An antibody Fv against a Chloroflexota Smr domain

Our target was an Smr domain-containing protein from Chloroflexota, possibly one domain of it: MLIESELDLHRLTVDEAIEELELYLYEAFKRRLSLVRINHGKGTGALRQAVHRELRRNSMVKSFRPGGYGEGGVGVTIVEISDK

We started from this antibody Fv: VH: DVQLQESGPSLVKPSQTLSLTCSVTGDSVTRFWWSWIRKFPGNRLEYMGYVRSDGSAYYNPSLKSRISITRDTSKNQYYLDLNSVTTEDTATYYCANFLGRYWGQGTLVTVSA VL: DIVLTQSPATLSVTPGNSVSLSCRASQSVSFFLHWYQQKSHESPRLLIKYASTLASGIPSRFSGSGSGTDFTLSINSVETEDFGMYFCQQNYEDPPTFGGGTKLEIK

Folding the sequences together gives this model.
């Protein structure tokens, strides 16, 4: 199974994005999704860093990695949702 | 920064509909999920329901036939309608986002003849 | 509905001492257990989310632990501002539900 859903945060302030990310991860976990894509953009890296900080502490996240070539690169984070 | 404020009547007669408004400032009502929660005399809290970012709603089955939660994106507000109230619906009503970070101040609604 | 049972109903403590408040679920809620504080004439304030994660702006003397059915809120060195009601809440299964509360009062 590849990417099942995508959340676009790249036009948001950090505070807006983190609240929306948390709610999105809650819903993704409850829907039993496995793999999702978070588009935070490249910018200064502030939004990316904030997203990664939330993903590291979020119990609904099993793992995450930057997007690869053809996936959006460093403007995207691929998130594996926890199954428990 | 997000702020919520409840408004509506403080006194409602039995059998009438209780209608409350939550005004949202600092963000769009379409961005998050938004809840209504009430606190009865004696400190018991009840989660009444919520509206999702796509506009669909969930209602507590204990209230299903009586409750409606809707929103108006042009006014950046969402609403509670509770039909056929009785004195057992006397409570302080709160609006809040689903994840519980933002709460209104609460509004006491008394149901009395 | 998932019933959350909080104990004790009232806990009297001298400021400076530490306390633990219990929340027990009628069935597993995994880690979807949150703690709120509510002081007189105020709205609920989120303290701990997902069993153990400290909410933004909450002092580090608050901590949470547990999973499944048994959860604990701990307050190290209670301060006078901490007195009030404490509620647990689950959003693992709809409807979300609250516990009956623990009143923390000065001894």
């Amino acid at each position: 199974m590849l990417i099942e859903s995508e959340l676009d945060l790249h036009r948001l302030t950090v505070d807006e994005a983190i609240e929306e990310l948390e709610l999105y991860l809650y819903e993704a976990f409850k829907r039993r999704l496995s793999l999702v894509r978070i588009n935070h953009g490249k910018g200064t890296g502030a939004l990316r860093q904030a997203v990664h900080r939330e993903l590291r502490r979020n119990s609904m996240v099993k793992s995450f990695r930057p997007g690869g070539y053809g996936e959006g690169g460093v403007g995207v984070t691929i998130v594996e949702i926890s199954d428990k | 920064d997000v702020q919520l404020q409840e408004s509506g009547p403080s006194l409602v007669k039995p059998s009438q509909t209780l209608s409350l408004t939550c005004s949202v400032t600092g963000d769009s009502v379409t961005r998050f999920w938004w809840s209504w929660i009430r606190k009865f005399p004696g400190n018991r809290l009840e989660y009444m329901g919520y509206v999702r970012s796509d506009g669909s709603a969930y209602y507590n089955p204990s209230l299903k036939s009586r409750i409606s939660i809707t929103r108006d994106t042009s006014k950046n507000q969402y609403y509670l309608d509770l039909n056929s109230v009785t004195t057992e619906d006397t409570a302080t009503y709160y609006c809040a986002n689903f994840l519980g970070r933002y709460w209104g101040q609460g509004t006491l609604v008394t149901v009395s003849a | 509905d998932i019933v959350l049972t909080q104990s004790p109903a009232t806990l009297s403590v001298t400021p400076g001492n530490s306390v633990s408040l219990s929340c027990r679920a009628s069935q597993s809620v995994s880690f979807f257990l949150h703690w709120y504080q509510q002081k007189s004439h105020e709205s609920p304030r989120l303290l701990i989310k997902y069993a153990s994660t400290l909410a933004s702006g909450i002092p580090s003397r608050f901590s949470g632990s547990g999973s499944g059915t048994d959860f604990t809120l701990s307050i190290n060195s209670v301060e006078t501002e901490d007195f009030g009601m404490y509620f647990c809440q689950q959003n693992y299964e709809d409807p979300p539900t609250f516990g009956g509360g623990t009143k923390l009062e000065i001894k």

The site centred on a helical stretch of the target, where acidic Glu16, Glu19, Glu20 and Glu22 accompanied the greasier Leu23, Tyr26 and Phe29. Arg57, Ser59 and Met60 lay alongside. Residues are numbered sequentially along each chain. All structures and binding effects here were computed, and none was measured.

Next to the starting design, our first running best, the heavy-chain L99N + light-chain N91D variant was predicted to bind far worse. Heavy-chain Leu99, in CDR-H3, had rested against the target's Glu22 and Leu23, which the polar asparagine only grazed. Light-chain Asp91 kept the backbone hydrogen bond to target Tyr26, so lost packing was a plausible cause, though the added negative charge may also have mattered.

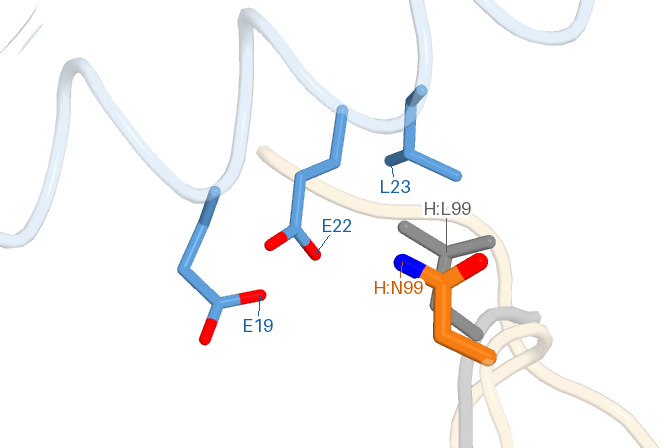
Heavy-chain L99N beside target Glu19, Glu22 and Leu23, with the old side chain gray, the new one orange and the target blue. In every panel, a dashed line is a polar contact in that particular model; some don't hold up in repeat predictions, and the text doesn't count them.

Our model estimated that heavy-chain F98N + R101Y diminished binding. Tyr101 gained a hydrogen bond to target Glu22, but Asn98 hardly reached target Tyr26, where phenylalanine had packed. The new bond apparently could not replace that aromatic contact.

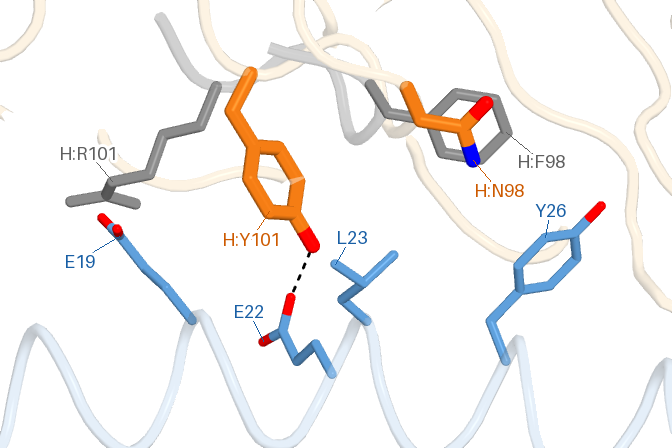
Heavy-chain F98N and R101Y with target Glu19, Glu22, Leu23 and Tyr26.

Per the model, light-chain F31S + Y50R probably left affinity about the same. Ser31 traded packing on the target's Phe29, Ser59 and Met60 for a hydrogen bond to Ser59. Arg50 left Met60 and formed salt bridges with target Glu22 and Glu54. Gains and losses may have cancelled, and the starting design stayed.

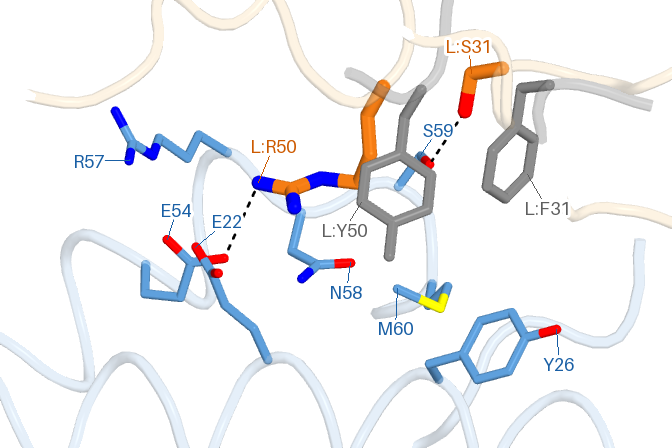
Light-chain F31S and Y50R with target Glu22, Glu54, Ser59 and Met60.

Following heavy-chain D27E + F98I and light-chain F32D + T53E, the binder was expected to hold far less tightly. No reliable pose emerged, so there were no new contacts to read. Light-chain Phe32 had lain against the target's Tyr26, Phe29 and Met60, an unlikely home for aspartate, but four substitutions shared the blame.

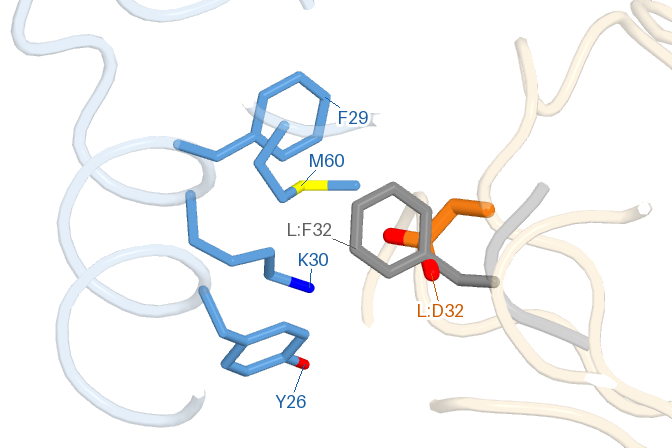
Light-chain F32D with target Tyr26, Phe29, Lys30 and Met60.

Against the running best, heavy-chain W33S + L99V with light-chain N91R + P96Y was predicted to bind far worse, and the model could not place it with confidence. Heavy-chain Trp33 had spanned the target's Leu23, Tyr26 and Glu27. Serine is much too small to cover that surface, which was one possible reason.

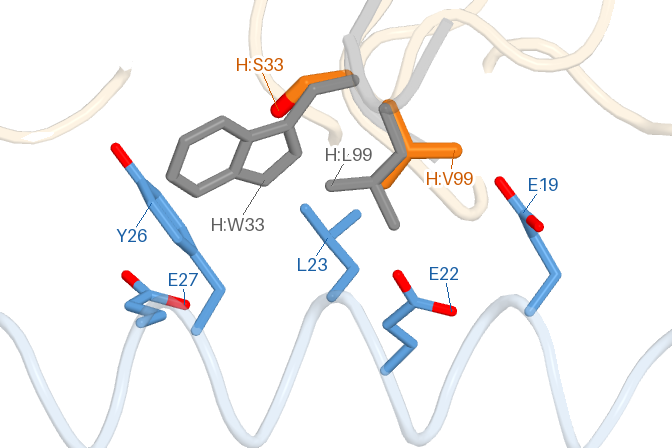
Heavy-chain W33S and L99V, laid onto the earlier design's pose, with target Glu22, Leu23, Tyr26 and Glu27.

We estimated that heavy-chain L99V + Y102L with light-chain K49R + Y50E weakened binding. Heavy-chain Val99 still touched target Leu23 but exchanged Glu22 for Glu19. At light-chain framework position 49, the salt bridge moved from target Glu22 to Glu54, while light-chain Glu50 stayed against Met60. Losing both contacts with Glu22 may have hurt.

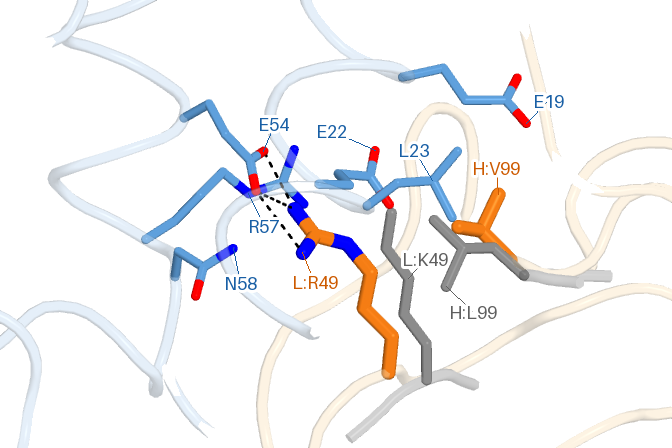
Light-chain K49R and heavy-chain L99V with target Glu19, Glu22, Leu23 and Glu54.

According to the model, heavy-chain L99Y + Y102L probably lowered affinity sharply. Tyr99 lost target Leu23 and merely brushed Glu19 and Glu22, while Leu102 made no lasting contact. A larger side chain at 99 thus gave less packing, suggesting that shape mattered there.

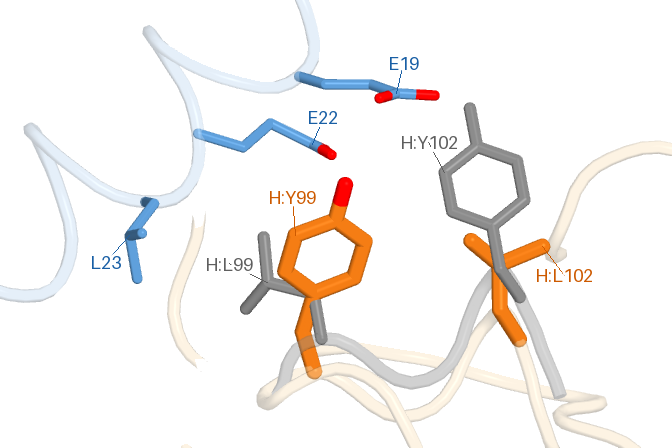
Heavy-chain L99Y and Y102L with target Glu19, Glu22 and Leu23.

With light-chain Y50R alone, the binder was expected to hold more tightly, and it became the running best. This CDR-L2 position gave up packing on target Met60 for a salt bridge to Glu54, which apparently outweighed the nearby positive charge of target Arg57. The comparison also suggested that light-chain F31S had cancelled this gain earlier.

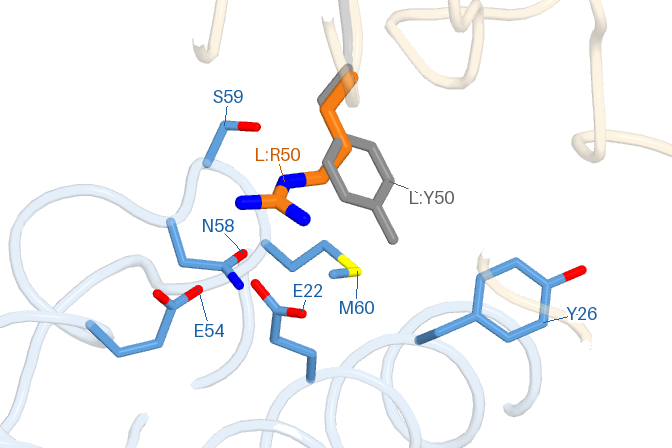
Light-chain Y50R with target Glu22, Glu54 and Met60.

Next to that design, the heavy-chain F32L + light-chain S30N variant was predicted to bind better, and both substitutions were carried forward. Light-chain Ser30 had scarcely touched target Lys84, whereas the longer asparagine hydrogen-bonded to its backbone. Heavy-chain Leu32 kept target Glu19 but lost Leu23 in this structure, and neighbouring Arg31 gained packing on target Glu20. Neither substitution could be credited alone.

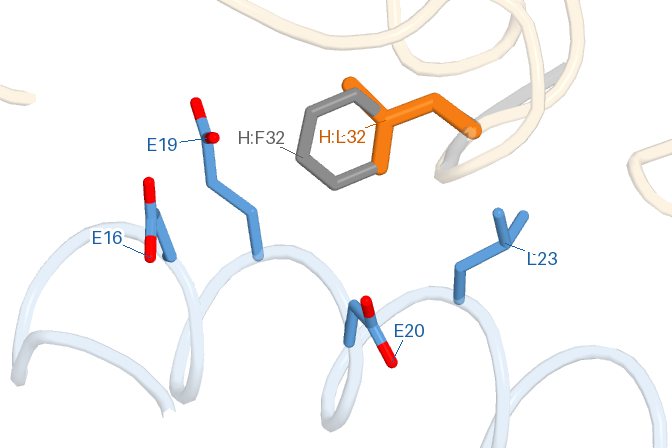
Heavy-chain F32L with target Glu16, Glu19, Glu20 and Leu23.

Our model estimated that heavy-chain R31K + F98R + Y102N with light-chain F31Y greatly diminished binding, leaving no trustworthy pose. Heavy-chain Phe98 had packed on target Tyr26, and heavy-chain Tyr102 had by now formed a hydrogen bond to Glu19. Removing these two rings could have been costly, although the other substitutions could not be cleared.

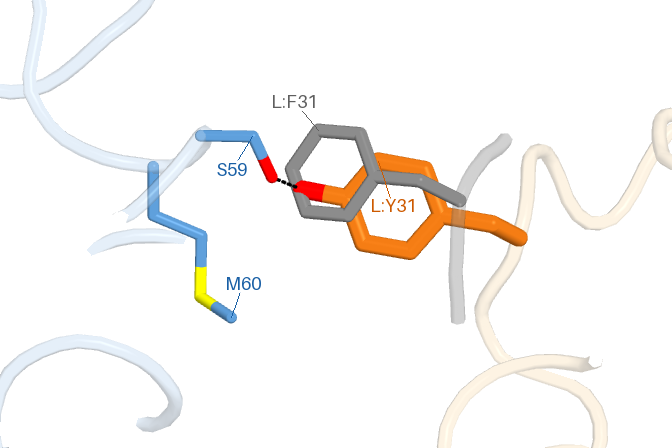
Light-chain F31Y with target Ser59 and Met60.

Per the model, heavy-chain R31L + light-chain N91Y probably did little to affinity, and it was not adopted. Heavy-chain Leu31 lost the salt bridge to target Glu20, so that bridge was either dispensable or compensated. Light-chain Tyr91 retained the packing and backbone hydrogen bond at target Tyr26, as befits a bond that needs no particular side chain.

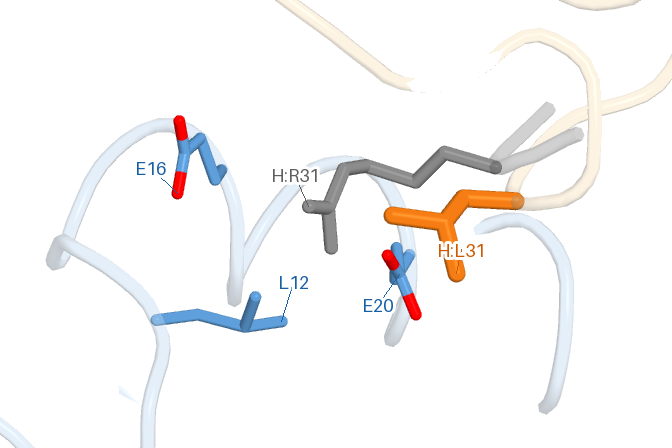
Heavy-chain R31L with target Leu12, Glu16 and Glu20.

Following heavy-chain R101H and light-chain F31L + N91I + Y92W, the binder was expected to hold less tightly. Heavy-chain His101 swapped a salt bridge with target Glu19 for a hydrogen bond to Glu22. In the light chain, Leu31 lost the packing on target Ser59 and Met60, Ile91 kept Tyr26, and Trp92 added packing on Phe29 and Lys30. The losses seemed to dominate.

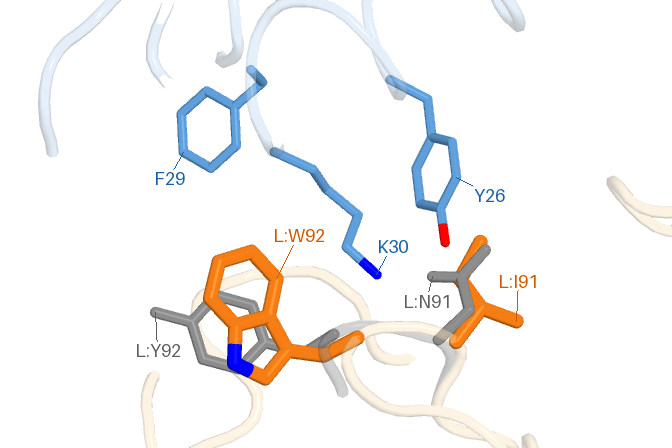
Light-chain N91I and Y92W with target Tyr26, Phe29 and Lys30.

Compared with the running best, heavy-chain R31V + L99I was predicted to bind worse. Val31 touched target Glu20 but lost the salt bridge and the contact with Glu16. Ile99 kept both of leucine's partners, so if its branched shape carried a cost, the contacts did not show it.

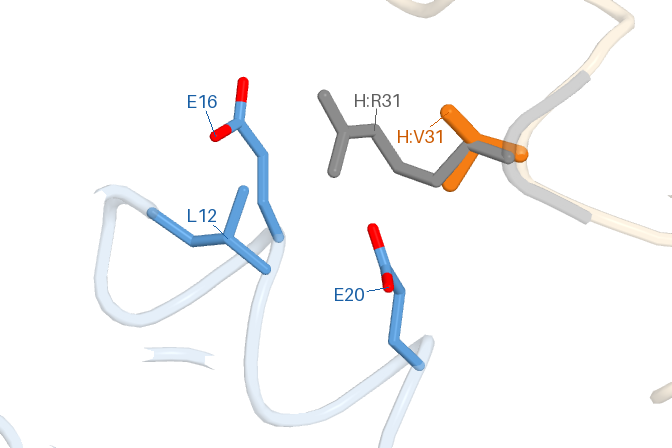
Heavy-chain R31V with target Leu12, Glu16 and Glu20.

The model estimated that heavy-chain D27G with light-chain F32L + R50Y + A55E boosted binding, making this the running best. Heavy-chain Gly27 removed a negative charge near target Glu16 and Glu19, plausibly easing repulsion. In the light chain, Leu32 kept the target's Tyr26 and Phe29 but lost Met60, while the restored Tyr50 gave up its salt bridges to pack on Ser59 and Met60. Light-chain Glu55 only skimmed target Arg57, but nearby Thr53 and Leu54 gained hydrogen bonds to target Ser59 and Arg57. The gain belonged to the set, and did not show that tyrosine beat arginine.

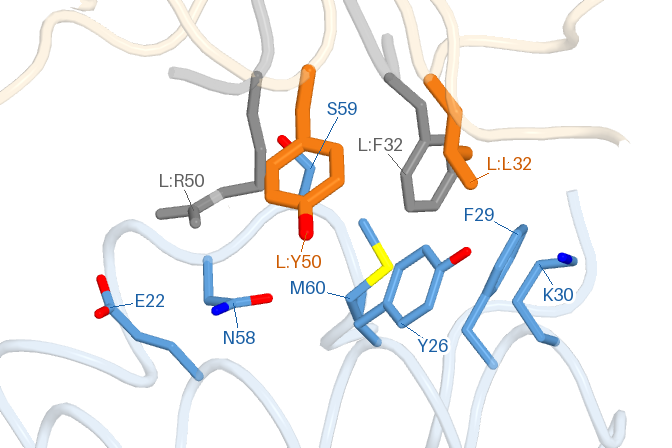
Light-chain F32L and R50Y with target Glu22, Tyr26, Phe29, Ser59 and Met60.

By the model's account, light-chain Y92W probably left affinity about where it was, and it was not kept. Tryptophan preserved the backbone hydrogen bond to target Lys30 and added packing on Phe29 and Lys30. The contacts did not explain why this brought no gain.

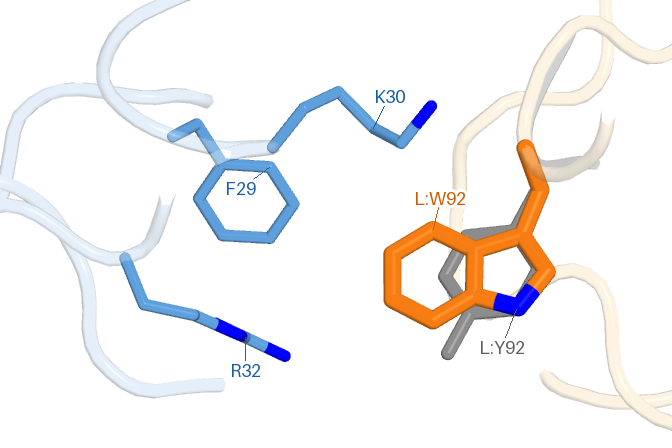
Light-chain Y92W with target Phe29, Lys30 and Arg32.

The best design overall carried heavy-chain D27G + F32L and light-chain S30N + F32L + A55E. It had a confidently modelled interface and was predicted to bind far better than the start.

Its sequence was: VH: DVQLQESGPSLVKPSQTLSLTCSVTGGSVTRLWWSWIRKFPGNRLEYMGYVRSDGSAYYNPSLKSRISITRDTSKNQYYLDLNSVTTEDTATYYCANFLGRYWGQGTLVTVSA VL: DIVLTQSPATLSVTPGNSVSLSCRASQSVNFLLHWYQQKSHESPRLLIKYASTLESGIPSRFSGSGSGTDFTLSINSVETEDFGMYFCQQNYEDPPTFGGGTKLEIK

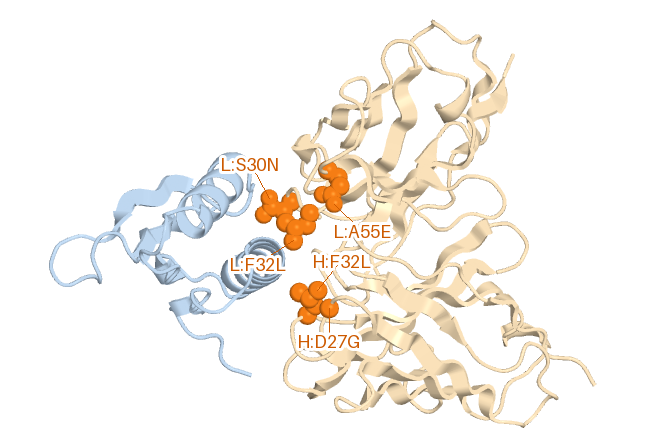
The final complex, with the target pale blue, the binder pale orange and side chains that differ from the start as orange spheres.

So what did this target want? The predictions favored a hydrophobic core over its Leu23 and Tyr26, built from heavy-chain Trp33, Phe98 and Leu99. Every variant that altered one of these fared worse, although always alongside other substitutions. Over the target's Phe29, Ser59 and Met60, they favored phenylalanine at light-chain 31 and a nonpolar residue at light-chain 32. Light-chain 50 could use arginine to reach target Glu54 or tyrosine to cover Met60, while light-chain 91 and 92 bonded through the backbone and accepted some variation.

Around that core, the favored design placed heavy-chain Arg31 at target Glu20, heavy-chain Tyr102 at Glu19, light-chain Lys49 at Glu22 and light-chain Asn30 at Lys84. The predictions argued against putting small polar or charged residues in the core, and against reshaping heavy-chain Leu99. More tentatively, they discouraged an acidic residue facing the target's Glu16 and Glu19.